# Mutations at the interface of a nanobody and a PpiC domain-containing protein

The target was a PpiC domain-containing protein from Embleya, possibly a single domain of it: MIDNSVTALGPGAPGGDDPGATMSDALEYHVLHIAVETESEGRAILDELARDPGRFGELARKRSKDPLSAAKGGDLGWGQEDDYADAFAEALVALRPGRVSDLVPAQYGFHIIKLVDTRPARHVDED

The starting binder was a nanobody, numbered sequentially rather than by an antibody scheme: EVQLVESGGRLVRTGGSLRLSCAASGRTLSNFDMGWFRQAPGKEREVVAAISGNGRETWHADFVKGRFTISRDNAKNTVYLQMNSLKPEDTAVYYCAAWSIKGDDGFLFYWGQGTQVTVSS

The predicted pose of the binder on its target:
Amino acid sequence: MIDNSVTALGPGAPGGDDPGATMSDALEYHVLHIAVETESEGRAILDELARDPGRFGELARKRSKDPLSAAKGGDLGWGQEDDYADAFAEALVALRPGRVSDLVPAQYGFHIIKLVDTRPARHVDED
Amino acid sequence: EVQLVESGGRLVRTGGSLRLSCAASGRTLSNFDMGWFRQAPGKEREVVAAISGNGRETWHADFVKGRFTISRDNAKNTVYLQMNSLKPEDTAVYYCAAWSIKGDDGFLFYWGQGTQVTVSS
């Protein structure tokens, strides 16, 4: 896999300080989630995570209604804030690495979000 | 407006095969994950199979693994479910769905109206 967005800000980070909203400060987020249909199921999962935070991946595989990420322990990969819907993004950017959100409402059910890590984003010269 | 229309459901004998199709209209869904869900009488709706927007990642529930195969044709804005070795417990209404975390307002789900699959002994 070509790693076109993971390079840390270093000697080769061209134009990261360009004028613009948040261009040189943009972050990528390594995100996991568990999608559930009901608040009660979401609360149950949060209770289980409070007792054993290491179970996020297992609970995602067993309980998440997003089958593609569930198969990967909830892993959505690396993304930028603008890749996500507003409510999801607001919860995500409020997290510190390693932390899990409360229930985040969605059009279909709820998310439980875990932020694994952040890294500096790079500008892409293309569209 | 987005519409998902399933077709291909019918009565089939145990051990038979069936192919479901789901055509999307109203917008291109190539960036959406898509999948098939089913609901038997008296049961909750359950996910059967899913496929990523670019078609390169798939998932199948254990109860259909080896028998059902999801695929998609983004040029036709269509997702398919090939169902082989059908069993009476596969009897259900099958629903097509498309979803994305990206977009304006959260975890977006579009649902089809469903197509009935009945597997006789």

On one part of the site, the binder's CDR1, CDR2 and framework met the helical target residues P67, L68, A71 and K72. On the other, CDR3 covered the target's strand residues H33, A35, L76 and H111 and reached D66, D83 and Y108. All structures and binding changes were computed, not measured. Each design was made from, and compared with, the best so far, called the working design.

## I51→N + E57→D + D104→G

In CDR2, I51 grazed target L68 and E57 formed a salt bridge with target K72, while D104 in CDR3 had no steady contact. Following these mutations, the target was predicted to be bound worse than by the starting nanobody. D57 scarcely reached K72, suggesting that aspartate was too short for the bridge, although any of the three changes could have contributed.

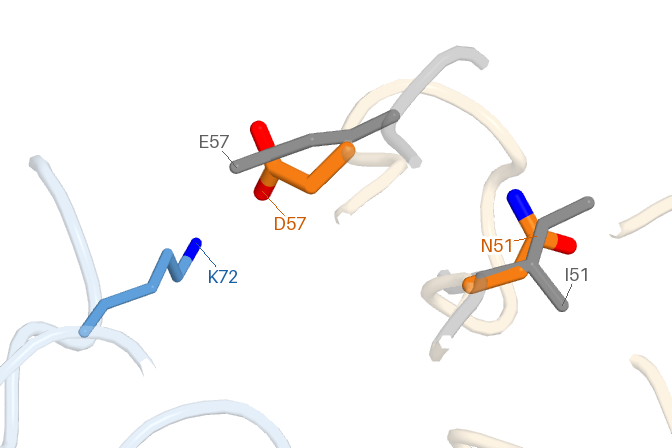
E57→D and I51→N near target K72, with the old binder overlaid on the new pose, old side chains gray, new ones orange and target residues blue. Here and below, any dashes link polar atoms that lie close in one sampled model; the discussion ignores those that don't recur across predictions.

## W59→Y

W59 in CDR2 rested against target P67 and A71. Tyrosine left predicted affinity about as it was, and was not adopted. The smaller ring kept only P67, so the A71 contact seemed dispensable.

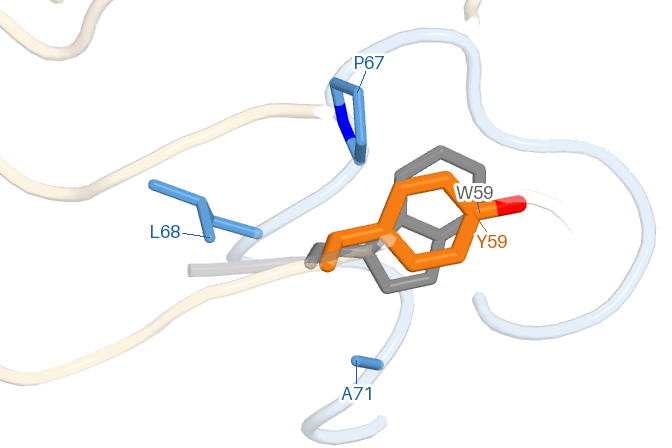
W59→Y beside target P67, L68 and A71.

## W59→M

The same tryptophan, over target P67 and A71, was replaced with methionine. With this mutation, recognition of the target was expected to improve greatly, and it entered the working design. M59 lay against target P67 and L68, where a flexible hydrophobic chain probably fitted the helix better than either rigid ring.

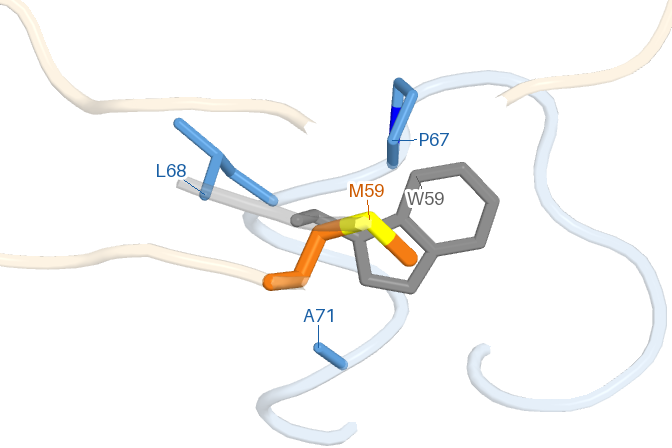
W59→M beside target P67, L68 and A71.

## D33→S

D33 in CDR1 contacted target L68 and sat near the like charge of target D66. Serine here disfavored modelled binding. S33 only brushed L68 and binder M59 lost it, although binder F109 gained target Y108. Packing around L68 may have mattered more than relieving charge repulsion.

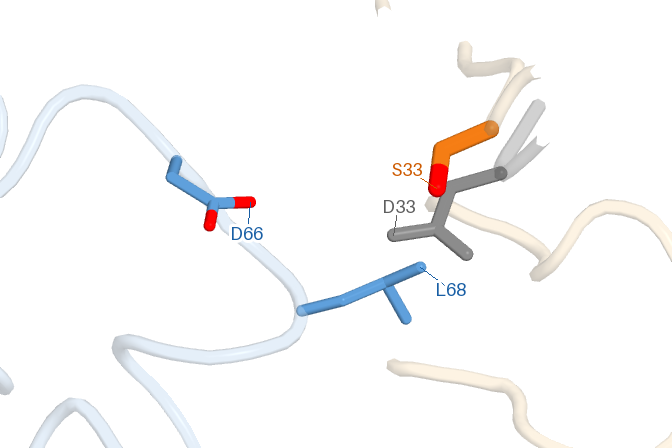
D33→S beside target D66 and L68.

## I101→F + K102→R

In CDR3, I101 touched target H33, D66 and L76, while K102 lay against target D83 and Y84, forming a salt bridge with the former. Following both mutations, the target was predicted to be bound far worse. Those contacts survived, and R102 added a hydrogen bond to the L76 backbone, but binder M59 lost target L68 and binder F107 lost target A35. The added bulk may have disturbed packing elsewhere.

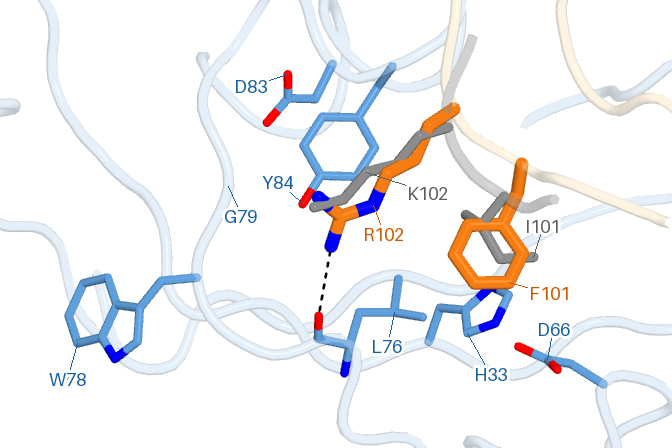
I101→F and K102→R among target H33, D66, L76, D83 and Y84.

## D33→S + E57→D + K102→L

These mutations replaced a residue touching target L68 and the salt-bridge partners of target K72 and D83. Together they weakened predicted affinity. S33 and D57 made only glancing contacts, whereas L102 met target L76 and F88 and formed a backbone hydrogen bond with target A85. These gains apparently did not offset the losses.

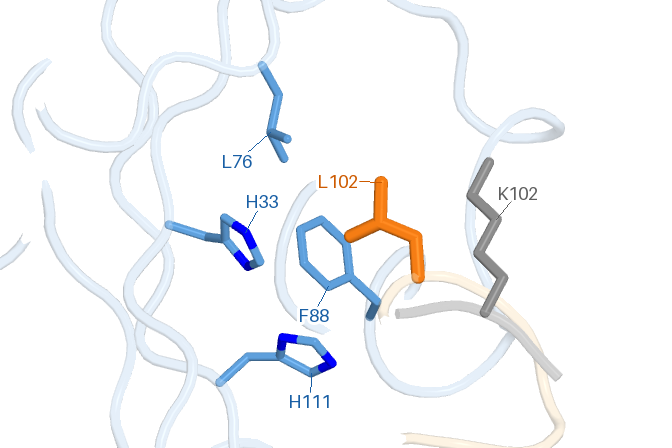
K102→L near target H33, L76, F88 and H111, with the old binder overlaid.

## I101→V + D105→E

I101 lay against target H33, D66 and L76, and D105, also in CDR3, skimmed target A85 and Q107. With both replaced, recognition was expected to improve, and the pair joined M59 in the working design. V101 contacted target H33, L76, Y84 and F88, E105 stayed peripheral, and binder F109 gained target Y108. The smaller valine may have settled better among the hydrophobic residues, though neither mutation was tested alone.

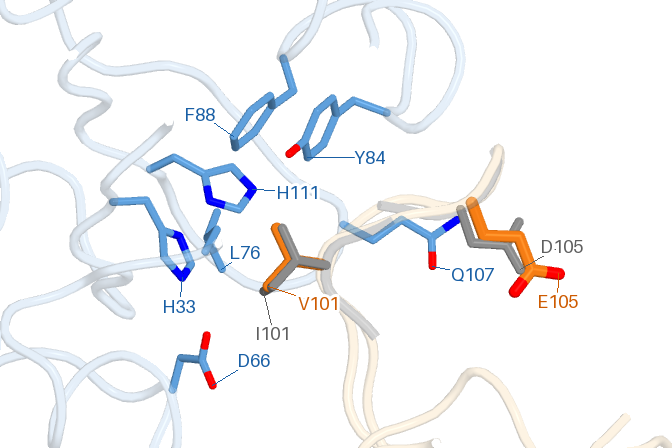
I101→V and D105→E with target H33, L76, Y84, F88 and Q107.

## K102→L + L108→R

K102 paired with target D83 and touched target Y84, while binder L108 in CDR3 rested on target Q107. These mutations strongly disfavored computed binding. L102 kept Y84 and bonded to the target A85 backbone, and R108 packed against and hydrogen-bonded to target Y108. However, binder G103 lost its backbone bonds to target D83 and A85, as did binder F107 to target Y108, suggesting a poorly seated loop.

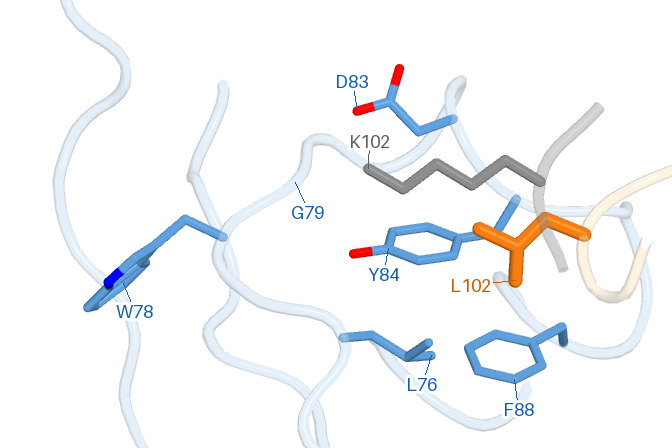
K102→L among target L76, D83, Y84 and F88.

## E57→D + F107→L

E57 paired with target K72. F107 in CDR3 contacted target A35, D66, Y108 and H111, with a backbone bond to Y108. Following these mutations, the target was predicted to be bound about as well as by the working design, which was retained. L107 kept the backbone bond and lay against target A35, V36, E37 and K65. Salt bridges to target K72 and D83 disappeared, perhaps balanced by new backbone bonds from binder K102 and D104 to target A85 and Q107.

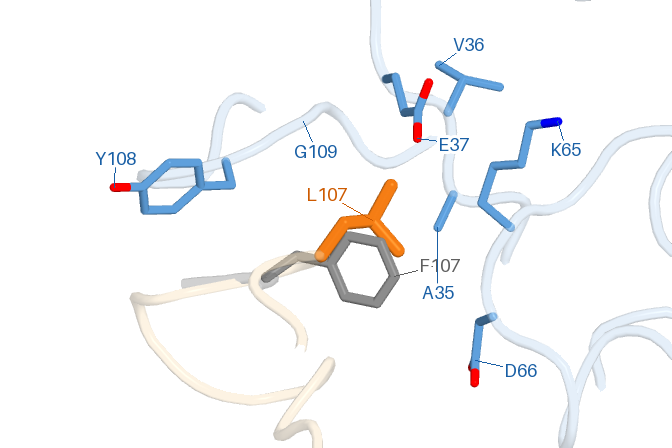
F107→L near target A35, V36, E37, K65 and Y108, with the old binder overlaid.

## K102→L + F107→L

Leucines replaced K102, the partner of target D83, and F107, which covered target A35, D66, Y108 and H111. Predicted affinity remained much the same, and the pair was set aside. L102 met target L76, Y84 and F88, and L107 again lay along target A35 to E37. New backbone bonds to target A85, Q107 and Y108 may have compensated for the hydrogen bonds that binder W99 and G103 lost to target D66 and D83.

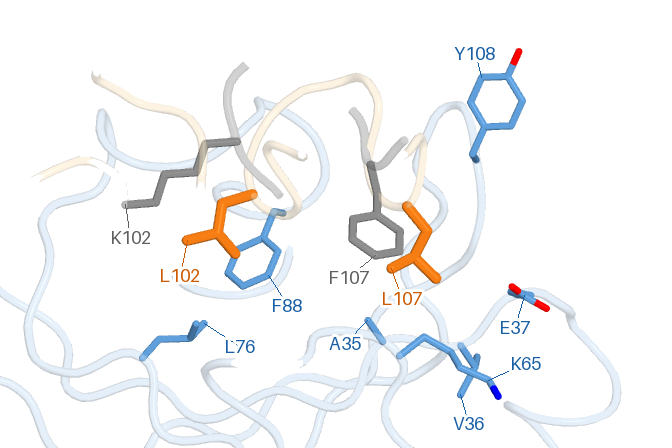
F107→L and K102→L near target A35, V36, L76 and F88, with the old binder overlaid.

## A50→L + V101→S

A50 in CDR2 touched target L68, and V101 sat among target H33, L76, Y84 and F88. With these mutations, recognition was expected to deteriorate sharply. L50 reached target P67 as well as L68, but S101 made little contact and the pose shifted, costing binder V47, M59 and K102 packing contacts. Crowding at position 50, lost hydrophobic surface at 101, or both could have been responsible.

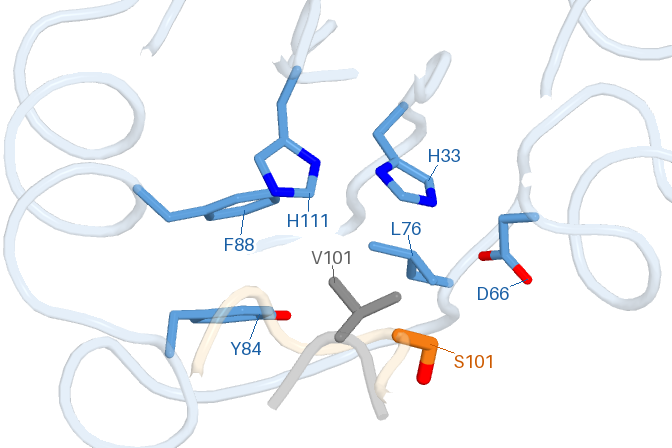
V101→S among target H33, D66, L76, Y84 and F88.

## G103→Y + L108→Y

G103 in CDR3 formed backbone bonds with target D83 and A85, and binder L108 touched target Q107. Tyrosines at both positions disfavored modelled binding. The one at 108 met the target's own Y108, but Y103 lost both bonds. The salt bridge of binder K102 and the backbone bond of binder F107 also vanished. Glycine possibly permitted a loop conformation that tyrosine could not.

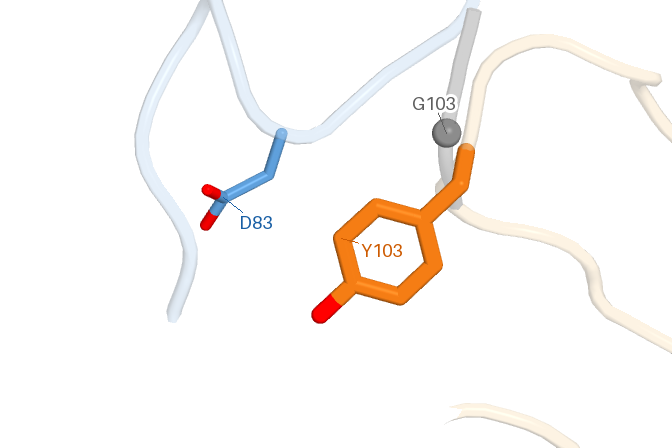
G103→Y beside target D83.

## K102→L + F107→L + L108→R

In the working design, K102 paired with target D83, F107 covered target A35, D66, Y108 and H111, and L108 touched target Q107. Following all three mutations, the target was predicted to be bound better, and they were carried forward. L102 contacted target L76, Y84 and F88, L107 met target A35, V36, E37 and K65, and R108 lay against target Y108. Binder L102, D104 and E105 gained backbone bonds to the target.

The effects depended on one another, since predicted binding had been far worse without F107→L and unchanged without L108→R. Leucine at 107 may have let the loop accommodate arginine while keeping its backbone paired with the target.

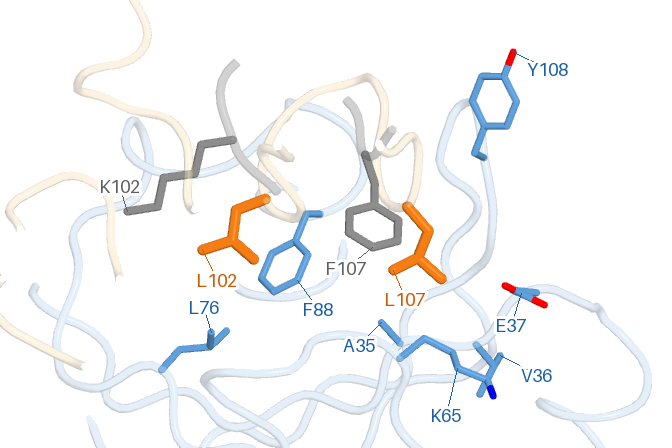
F107→L and K102→L near target A35, K65, L76, F88 and Y108, with the old binder overlaid.

## M59→W

M59, now touching target L68 and A71, was returned to tryptophan. The reversion weakened predicted affinity. W59 kept only A71, supporting the inference that methionine's advantage lay in reaching L68.

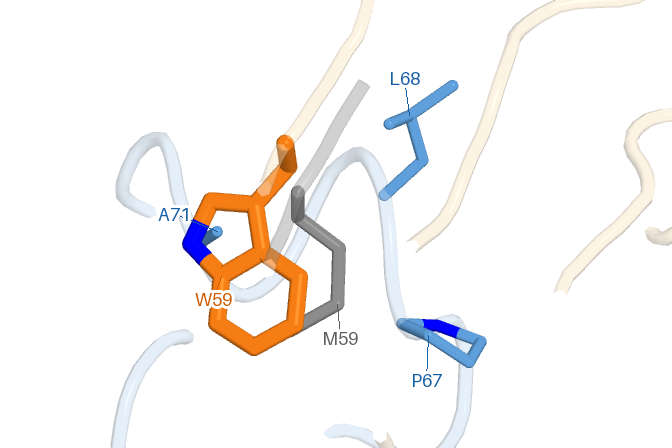
M59→W beside target P67, L68 and A71.

## S52→F + V101→H + L107→V

S52 in CDR2 grazed target L68, V101 touched target H33 and D66, and L107 lay along target A35 to E37 and K65. With these mutations, recognition was expected to deteriorate greatly. The binder could not be placed reliably, so no contacts were available to explain the result.

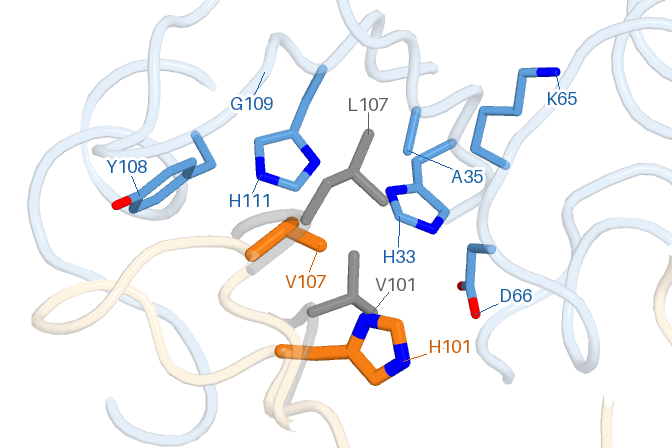
L107→V and V101→H, laid onto the earlier design's pose, near target H33, A35, K65 and D66.

## L102→H + D104→G + F109→L

L102 contacted target L76, Y84 and F88, D104 bonded to the target Q107 backbone, and F109 in CDR3 rested on target P67. These mutations strongly disfavored computed binding. H102 and G104 preserved the earlier contacts, but L109 hardly reached P67 and binder M59 lost target L68, despite gains elsewhere by binder F37, W99 and V101. A polar histidine among hydrophobic residues, or looser helix packing, may have been costly; the contacts did not settle which.

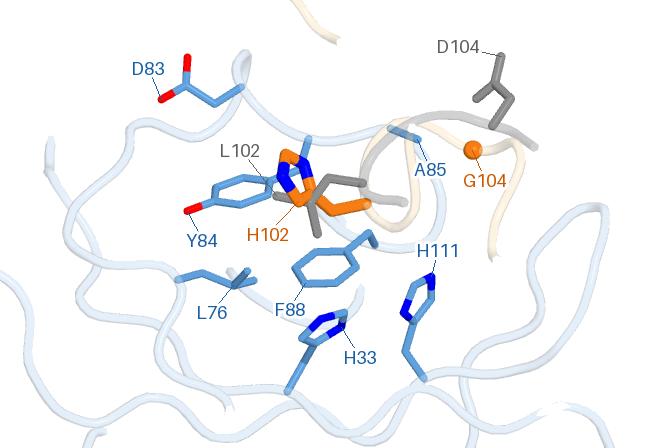
L102→H and D104→G with target L76, Y84, A85 and F88.

## The final design and what the target favored

The best design, predicted to bind far better than the start and with a confidently modelled interface, carried W59→M + I101→V + K102→L + D105→E + F107→L + L108→R: EVQLVESGGRLVRTGGSLRLSCAASGRTLSNFDMGWFRQAPGKEREVVAAISGNGRETMHADFVKGRFTISRDNAKNTVYLQMNSLKPEDTAVYYCAAWSVLGDEGLRFYWGQGTQVTVSS

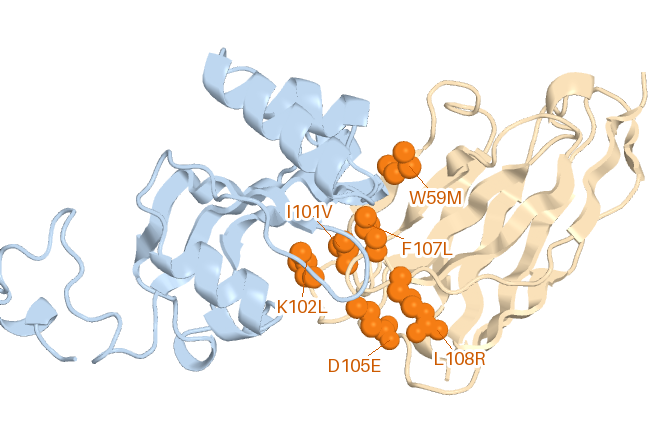
The final complex, with the target pale blue, the binder pale orange and the mutated side chains as orange spheres.

At the target helix, the predictions favored close packing around L68, supplied by binder D33, A50 and a flexible methionine at 59. Binder E57 retained its salt bridge to target K72, although its contribution was never isolated.

In CDR3, they favored modest aliphatic side chains: valine at 101 against target H33, leucine at 102 against target L76, Y84 and F88, and leucine at 107 along target A35 to E37. Arginine at 108, against target Y108, helped only in the design with both leucines. Backbone hydrogen bonds to target A85, Q107 and Y108 appeared to anchor the loop, whereas the salt bridge to target D83 was expendable.

The predictions argued against aromatic residues at binder position 59 and serine at 33. Less certainly, because these mutations came in groups, they disfavored bulky or polar residues at 101, larger ones at 50 and 52, and replacement of G103 or F109.